Interviewer: The target is an anti-sigma factor antagonist from Actinomycetes: MPVVVIGGEIDTSNDAEISRVIGAQLEPRMPLVVVDLRKVRFLGSAGVRLLLENHLLARSVGTTFIVVADHRVVLRPLEITGLDHIVELHSGFPELVDHSSP

The starting nanobody, numbered sequentially along its chain, is: QVQLVESGGGLVQAGGSLRLSCAASESLSSFNTMGWFRQAPGPEREFVATINTGSGRTYYRNSVKGRFTISRDNAKNTVYLQMNNMKPEDTAVYYCAATPLVFGDDPELYLYWGQGTQVTVSS

Computed backbone of the complex, before any changes:
């Protein structure tokens, strides 16, 4: 299970590099990719966009795309933009092992 | 693939009116927000107006409030920008944009863009 762990600030200064790293995990067409944002201290508009774009890319290749986040600095931008209703979002890894749909 | 096609651009005299249309290749319910941005000579696309496709709530750049009106026709999958009392500073390429997000004035948050239509306001 590929897990991309991201920390620090996500903004226009590094969004292209972060998107490249996530995209590389999607190229093998794995059944599941996880992006762990629990160490992220700032999520700007560029970060919201890159998550949305990689979610759409994952959907196009049949990969389940999951975001892990548990604090307000990430959750608030996701809520404000409505991305929390688009991507699959979990607060931790125990929830990820039960991603099968009934 | 989502396509946005603008129409209605052209030359207009100062004080005149122009109506832009943006036809979407999908139902407007596929997006939460659609809007218009413009680019005069310079590097940045400037927010003009947005509409929430479900609620119909609108937002405007301050400099166009009272002169421009954004609207939608869900049956035609089309968004309109009625531009009245136009000024030379409204001269720009106007772009239609759409996003599944609910946020409005930041072009970085828009995924789908039309090719743009030139609007020129002569004095």
């Amino acid at each position: 299970m590929p897990v991309v762990v991201i920390g620090g600030e996500i903004d226009t200064s590094n969004d292209a590099e972060i998107s490249r790293v996530i995209g590389a995990q999607l190229e093998p067409r794995m059944p599941l990719v996880v992006v762990d944002l629990r160490k992220v201290r700032f999520l700007g508009s560029a970060g919201v966009r890159l998550l949305l774009e990689n979610h759409l890319l994952a959907r196009s290749v049949g990969t389940t795309f999951i975001v892990v986040a548990d604090h307000r600095v990430v959750l608030r931008p996701l809520e404000i933009t409505g991305l929390d209703h688009i991507v699959e979002l979990h607060s931790g890894f125990p929830e990820l092992v039960d991603h099968s749909s009934p | 693939q989502v396509q946005l096609v603008e129409s209605g651009g052209g030359l207009v005299q100062a004080g005149g009116s122009l109506r832009l249309s943006c036809a979407a290749s999908e139902s407007l319910s596929s997006f939460n927000t659609m809007g218009w941005f413009r680019q005069a000579p310079g590097p940045e696309r400037e927010f003009v107006a947005t509409i929430n496709t479900g609620s119909g709530r609108t937002y405007y750049r301050n400099s166009v409030k009272g002169r421009f009106t954004i609207s939608r026709d869900n049956a035609k999958n089309t968004v309109y920008l009625q531009m009245n009392n136009m000024k030379p500073e409204d001269t720009a390429v106007y772009y239609c944009a759409a996003t599944p997000l609910v946020f409005g004035d930041d072009p970085e948050l828009y995924l789908y863009w039309g090719q743009g239509t030139q609007v020129t306001v002569s004095s």

Designer: Every structure and binding outcome here comes from computation, with no measurement behind it.

Interviewer: The first variant combines P100L, L101M, F103Y and Y110R in the binder's CDR3 loop. What do the original residues touch?

Designer: P100 rests against the target's L52, L101 against L52, T81 and L83, and F103 against I80, while Y110's backbone hydrogen-bonds to R49. Predicted binding is much weaker. The variant finds no reliable placement, and no single replacement can be blamed.

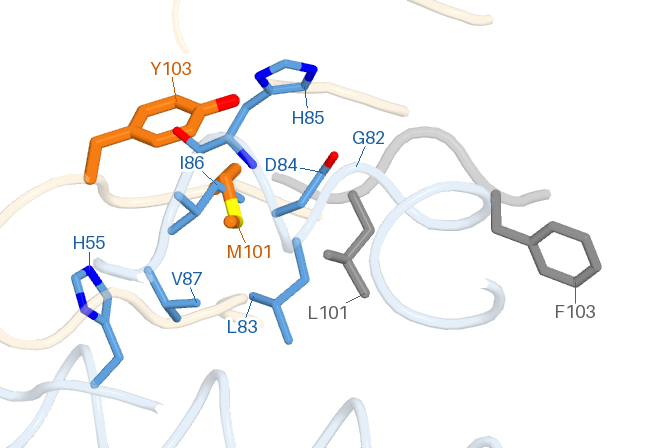
L101M and F103Y overlaid on the earlier pose near target G82, L83 and I86, with old side chains gray, new ones orange and target residues blue. The close-ups each come from a single predicted structure, whose polar contacts are dashed; a bond that most other predictions lack is treated as absent in the text.

Interviewer: What about P100A, D106W, P107W and L109A?

Designer: Besides P100's contact, D106 hydrogen-bonds to the target's S45, P107 grazes R49, and L109 lies against S45 and V48. This comes out far behind the start in the prediction, with no dependable pose. Losing a polar partner, trimming a leucine and adding bulk could each contribute.

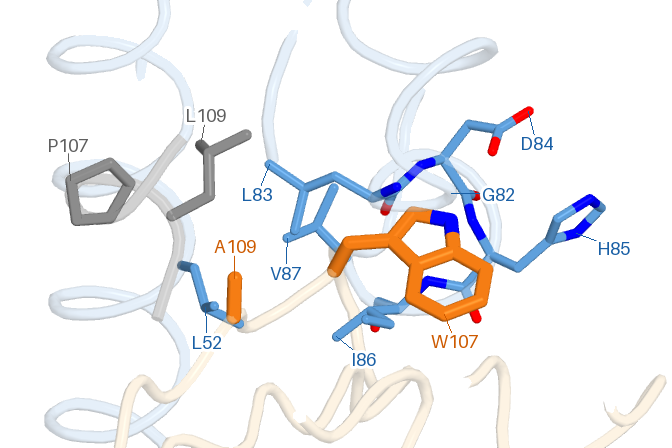
P107W and L109A overlaid on the earlier pose, with target L52, L83 and I86.

Interviewer: And V102F, P107L, Y110K and L111Y?

Designer: V102 shares a backbone-to-backbone hydrogen bond with the target's T81, P107 and Y110 meet R49, and L111 contacts R49, L52 and E53. Predicted affinity is far lower. The binding geometry is uncertain, so the cause stays open.

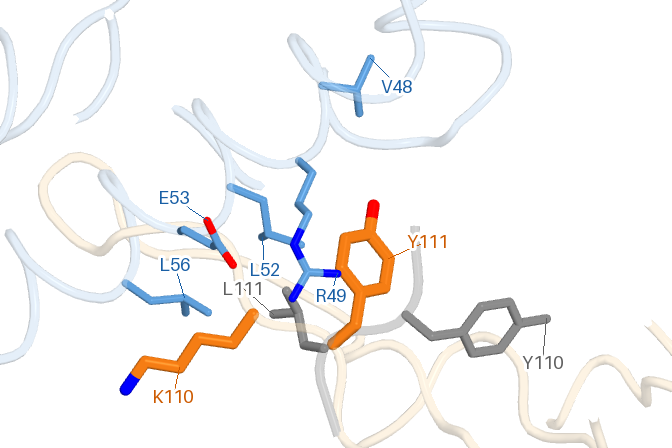
L111Y and Y110K overlaid on the earlier pose, with target R49, L52 and E53.

Interviewer: What does V102Y do alone?

Designer: Valine holds that backbone bond to the target's T81, and replacing it is predicted to diminish binding sharply. No trustworthy pose emerges. Tyrosine has the same backbone atoms, so its large ring may be hard to accommodate where the two chains approach so closely.

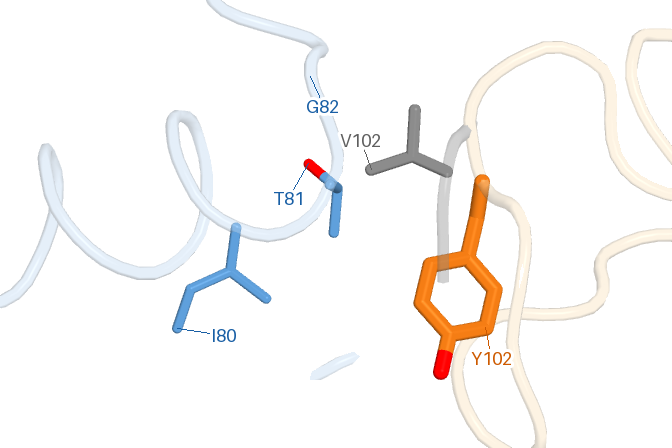
V102Y beside target I80, T81 and G82.

Interviewer: Suppose we combine L101K, V102I, F103Y and E108F.

Designer: The first three positions face the target's L52 and its I80 to L83 stretch. E108 touches S45 and R49, bonds to R49 through its backbone, and sits near the like-charged D15. The predicted effect is strongly negative, without a settled pose. Burying lysine in a greasy patch is one plausible cost among several.

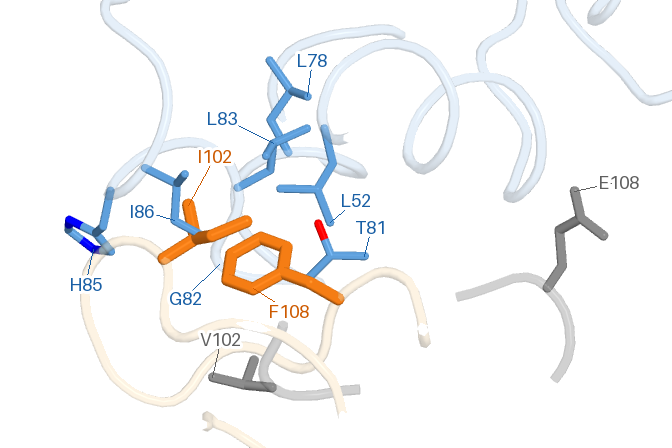
E108F and V102I overlaid on the earlier pose, with target L52, T81 and L83.

Interviewer: How does F103Y fare by itself?

Designer: The phenylalanine leans on the target's I80. Predicted binding is about the same, and the starting design stays. Tyrosine keeps no lasting target contact, which suggests that touching I80 is worth little.

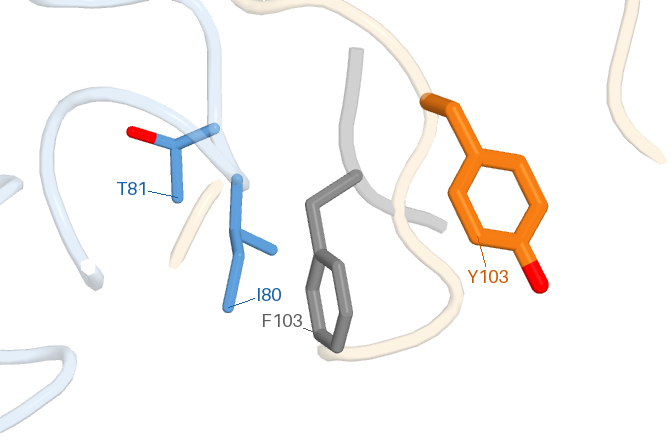
F103Y near target I80 and T81.

Interviewer: And F103Q?

Designer: It replaces the same ring beside the target's I80, and comes out far behind in the prediction. No convincing pose is found. Since tyrosine gives up that contact harmlessly, glutamine may instead upset the loop's shape.

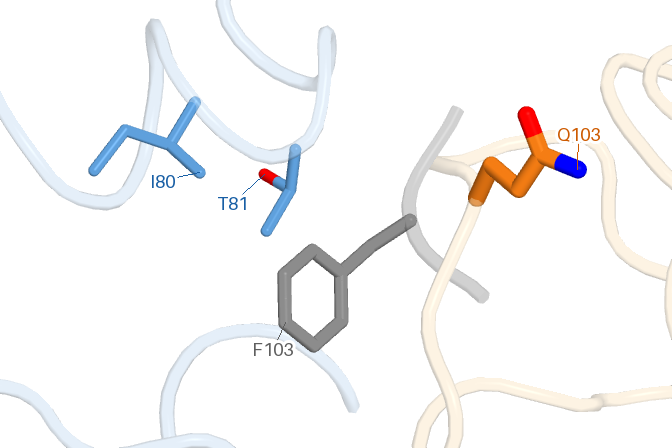
F103Q overlaid on the earlier pose, near target I80 and T81.

Interviewer: What happens with F31L and M34V, in CDR1?

Designer: Neither original residue has a persistent target contact. Predicted affinity is much lower, and the placement becomes unreliable. Contacts don't explain this, though these residues may support the nanobody's own loops.

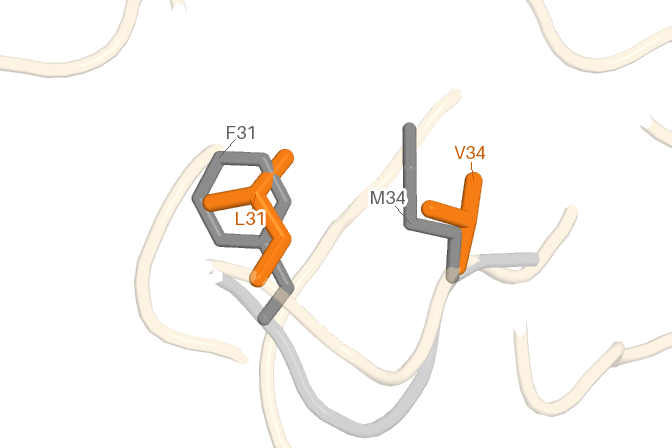
F31L and M34V overlaid on the earlier pose, with no target residue close enough to draw.

Interviewer: What about L101M alone?

Designer: Leucine nestles among the target's L52, T81 and L83. With methionine, predicted binding is weaker and the pose is in doubt. Both are hydrophobic, so this patch probably prefers leucine's compact, branched shape to a flexible chain.

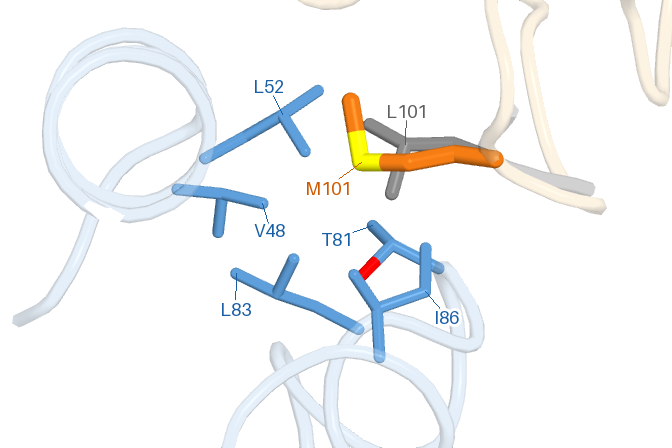
L101M among target V48, L52, T81, L83 and I86.

Interviewer: Now take E108N with Y112W.

Designer: E108 contacts the target's S45 and R49 near the acidic D15, and Y112 only brushes L56. The pair is predicted to boost binding and becomes the best design so far. N108 keeps the backbone bond to R49 and removes the like-charge pairing, while W112 makes no stable contact. Charge relief could help, but this variant doesn't separate the replacements.

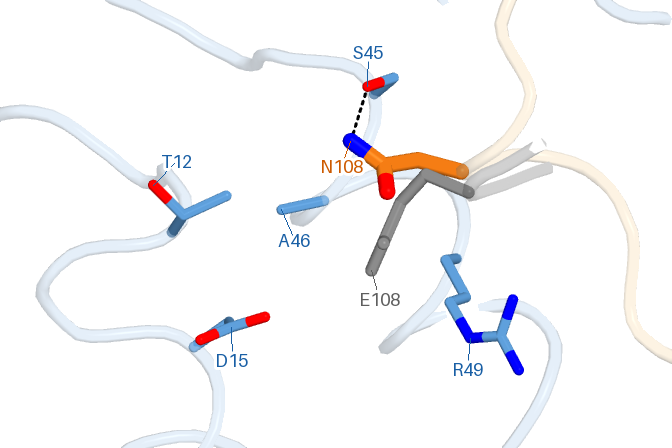
E108N near target D15, S45 and R49.

Interviewer: On that design, what does Y110Q do?

Designer: Y110 bonds to the target's R49 through its backbone. The predicted effect is heavily negative, with no secure pose. Glutamine could make the same bond, so my inference is that the ring helps organize CDR3.

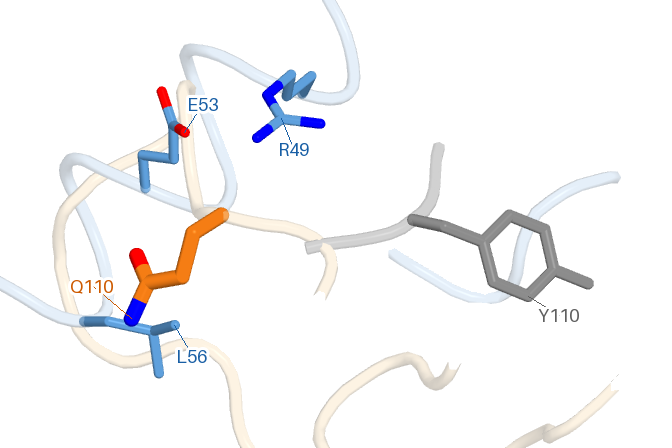
Y110Q overlaid on the earlier pose, near target R49, E53 and L56.

Interviewer: What if N108E restores the glutamate, with W112 still there?

Designer: N108 has its backbone bond to the target's R49. Predicted affinity is essentially unchanged, so asparagine stays. Glutamate keeps the bond and touches S45, A46 and R49, again near D15. That charge seems to cost little overall, which points toward W112 for the earlier gain, although its contacts don't show why.

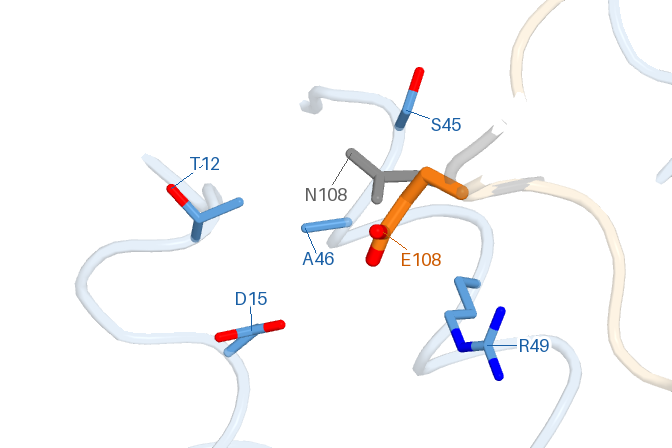
N108E near target D15, S45, A46 and R49.

Interviewer: How about F103P?

Designer: It removes the ring that meets the target's I80. The variant comes out far ahead in the prediction and is now the best design so far. Proline has no steady target contact, but the binder's P100 gains I86, V102 settles against T81 and W112 reaches L56. V102 loses G82, and L111 loses R49. Proline restricts the backbone and may favor a turn that seats its neighbors better.

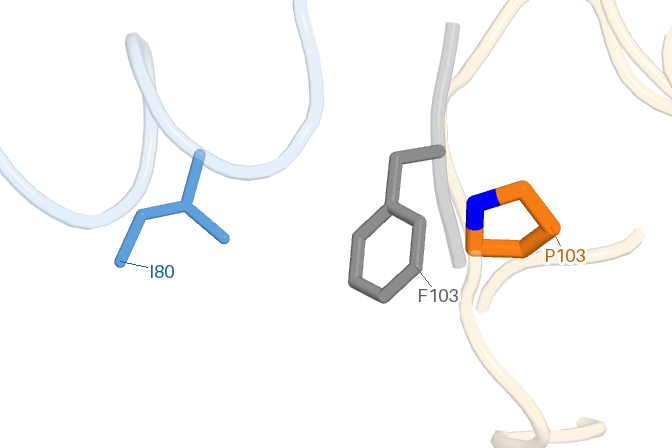
F103P beside target I80.

Interviewer: And L101N on that background?

Designer: Leucine occupies the patch around the target's L52, T81 and L83. Predicted binding is far weaker, and no credible pose remains. A polar amide would shed water there with few bonding partners in return. Together with methionine's result, this suggests both shape and hydrophobicity matter.

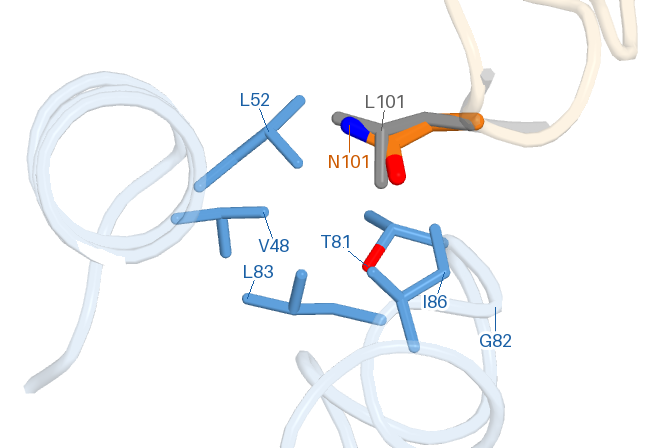
L101N overlaid on the earlier pose, among target V48, L52, T81 and L83.

Interviewer: What does L111I do?

Designer: L111 now rests on the target's L52. The predicted effect is neutral, and leucine is retained. Isoleucine touches both L52 and R49, so this position seems to accept either branching pattern.

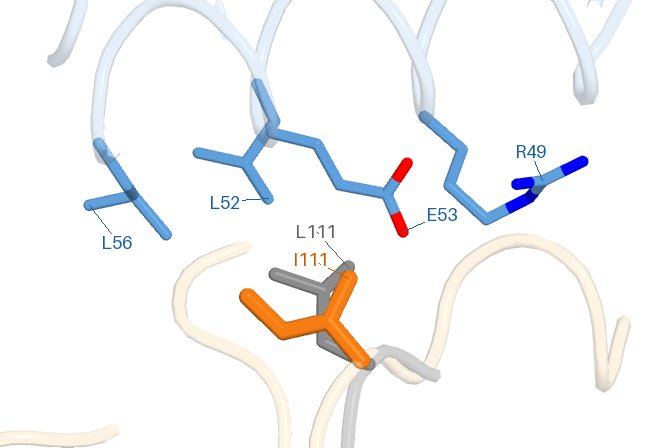
L111I beside target R49, L52, E53 and L56.

Interviewer: Consider T53V in the binder's CDR2, with P100Q, P103G and P107K.

Designer: Of these, only P100 steadily touches the target, at L52 and I86. Predicted affinity is higher, making this the best design so far. Q100 just skims L52, L56 and I86, and the other new residues make no lasting contact. However, the binder's L101 gains V48 and L111 regains R49. Removing prolines may let the loop settle closer, and glycine also suits turns, but no replacement can be credited individually.

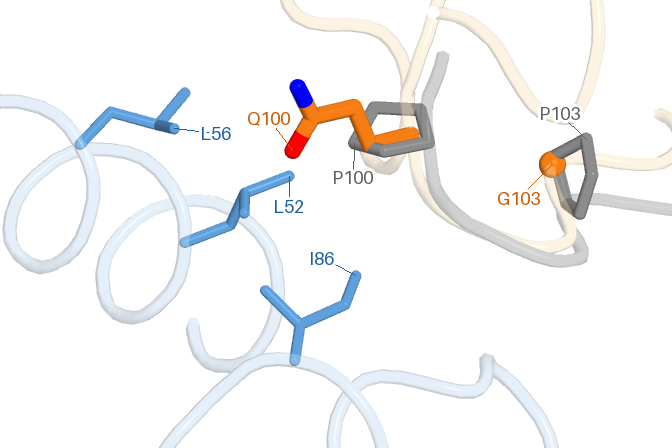
P100Q and P103G with target L52, L56 and I86.

Interviewer: And Q100L, V102N, N108D and W112Y?

Designer: Q100 lightly touches the target's L52, L56 and I86, and V102 bonds to and rests on T81. N108 meets S45 and bonds to R49, while W112 lies on L56. Predicted binding holds about level, so none is carried forward. L100 sits against L52 and L56, N102 and D108 preserve their predecessors' contacts, and Y112 only grazes L56. Gains and losses may cancel.

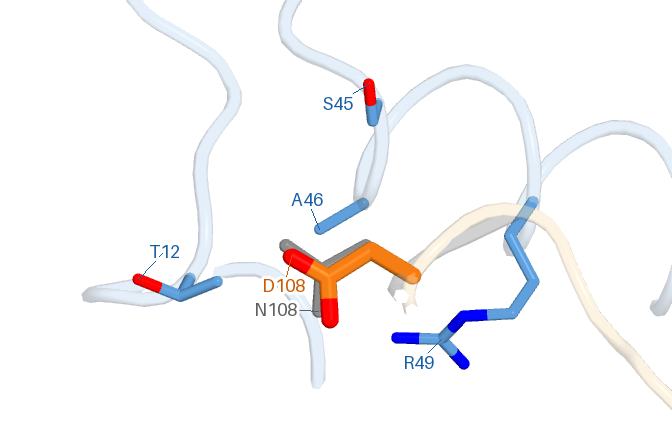
N108D near target T12, S45, A46 and R49.

Interviewer: Which design is best overall?

Designer: The one carrying T53V, P100Q, F103G, P107K, E108N and Y112W relative to the start. Its predicted binding is far stronger than the starting design's, and its modelled interface is confident.

Its sequence is: QVQLVESGGGLVQAGGSLRLSCAASESLSSFNTMGWFRQAPGPEREFVATINVGSGRTYYRNSVKGRFTISRDNAKNTVYLQMNNMKPEDTAVYYCAATQLVGGDDKNLYLWWGQGTQVTVSS

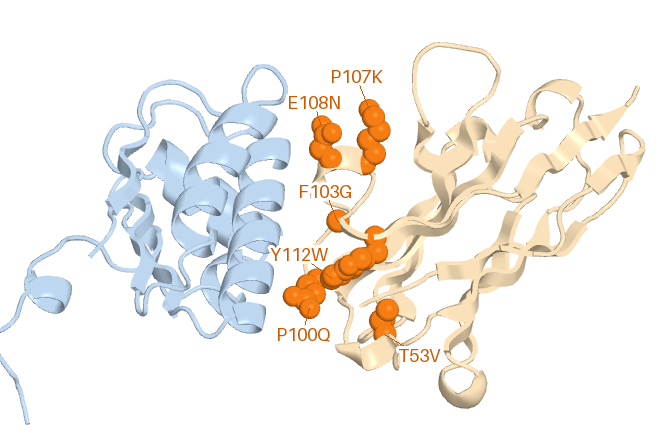
The final complex, with the target pale blue, the binder pale orange and side chains that differ from the start as orange spheres.

Interviewer: What does this target want from a binder?

Designer: The predictions favor a CDR3 that lays hydrophobic side chains across a mostly helical surface. Leucine at binder position 101 is central, meeting the target's V48, L52, T81 and L83. L109 covers S45, V48 and T81, position 111 takes leucine or isoleucine against R49 and L52, and W112 rests on L56.

Hydrogen bonds run from the binder's D106 to the target's S45, and from the backbones of 102 and 108 to T81 and R49. Position 102 appears to need a modest side chain, while 108 accepts asparagine or glutamate. At 103, proline is favored, as is glycine in combination, probably for loop shape.

The predictions argue against methionine or asparagine at 101, tyrosine at 102, and glutamine at 103 or 110. They also warn against changing the binder's F31 and M34 together, even though neither holds the target directly.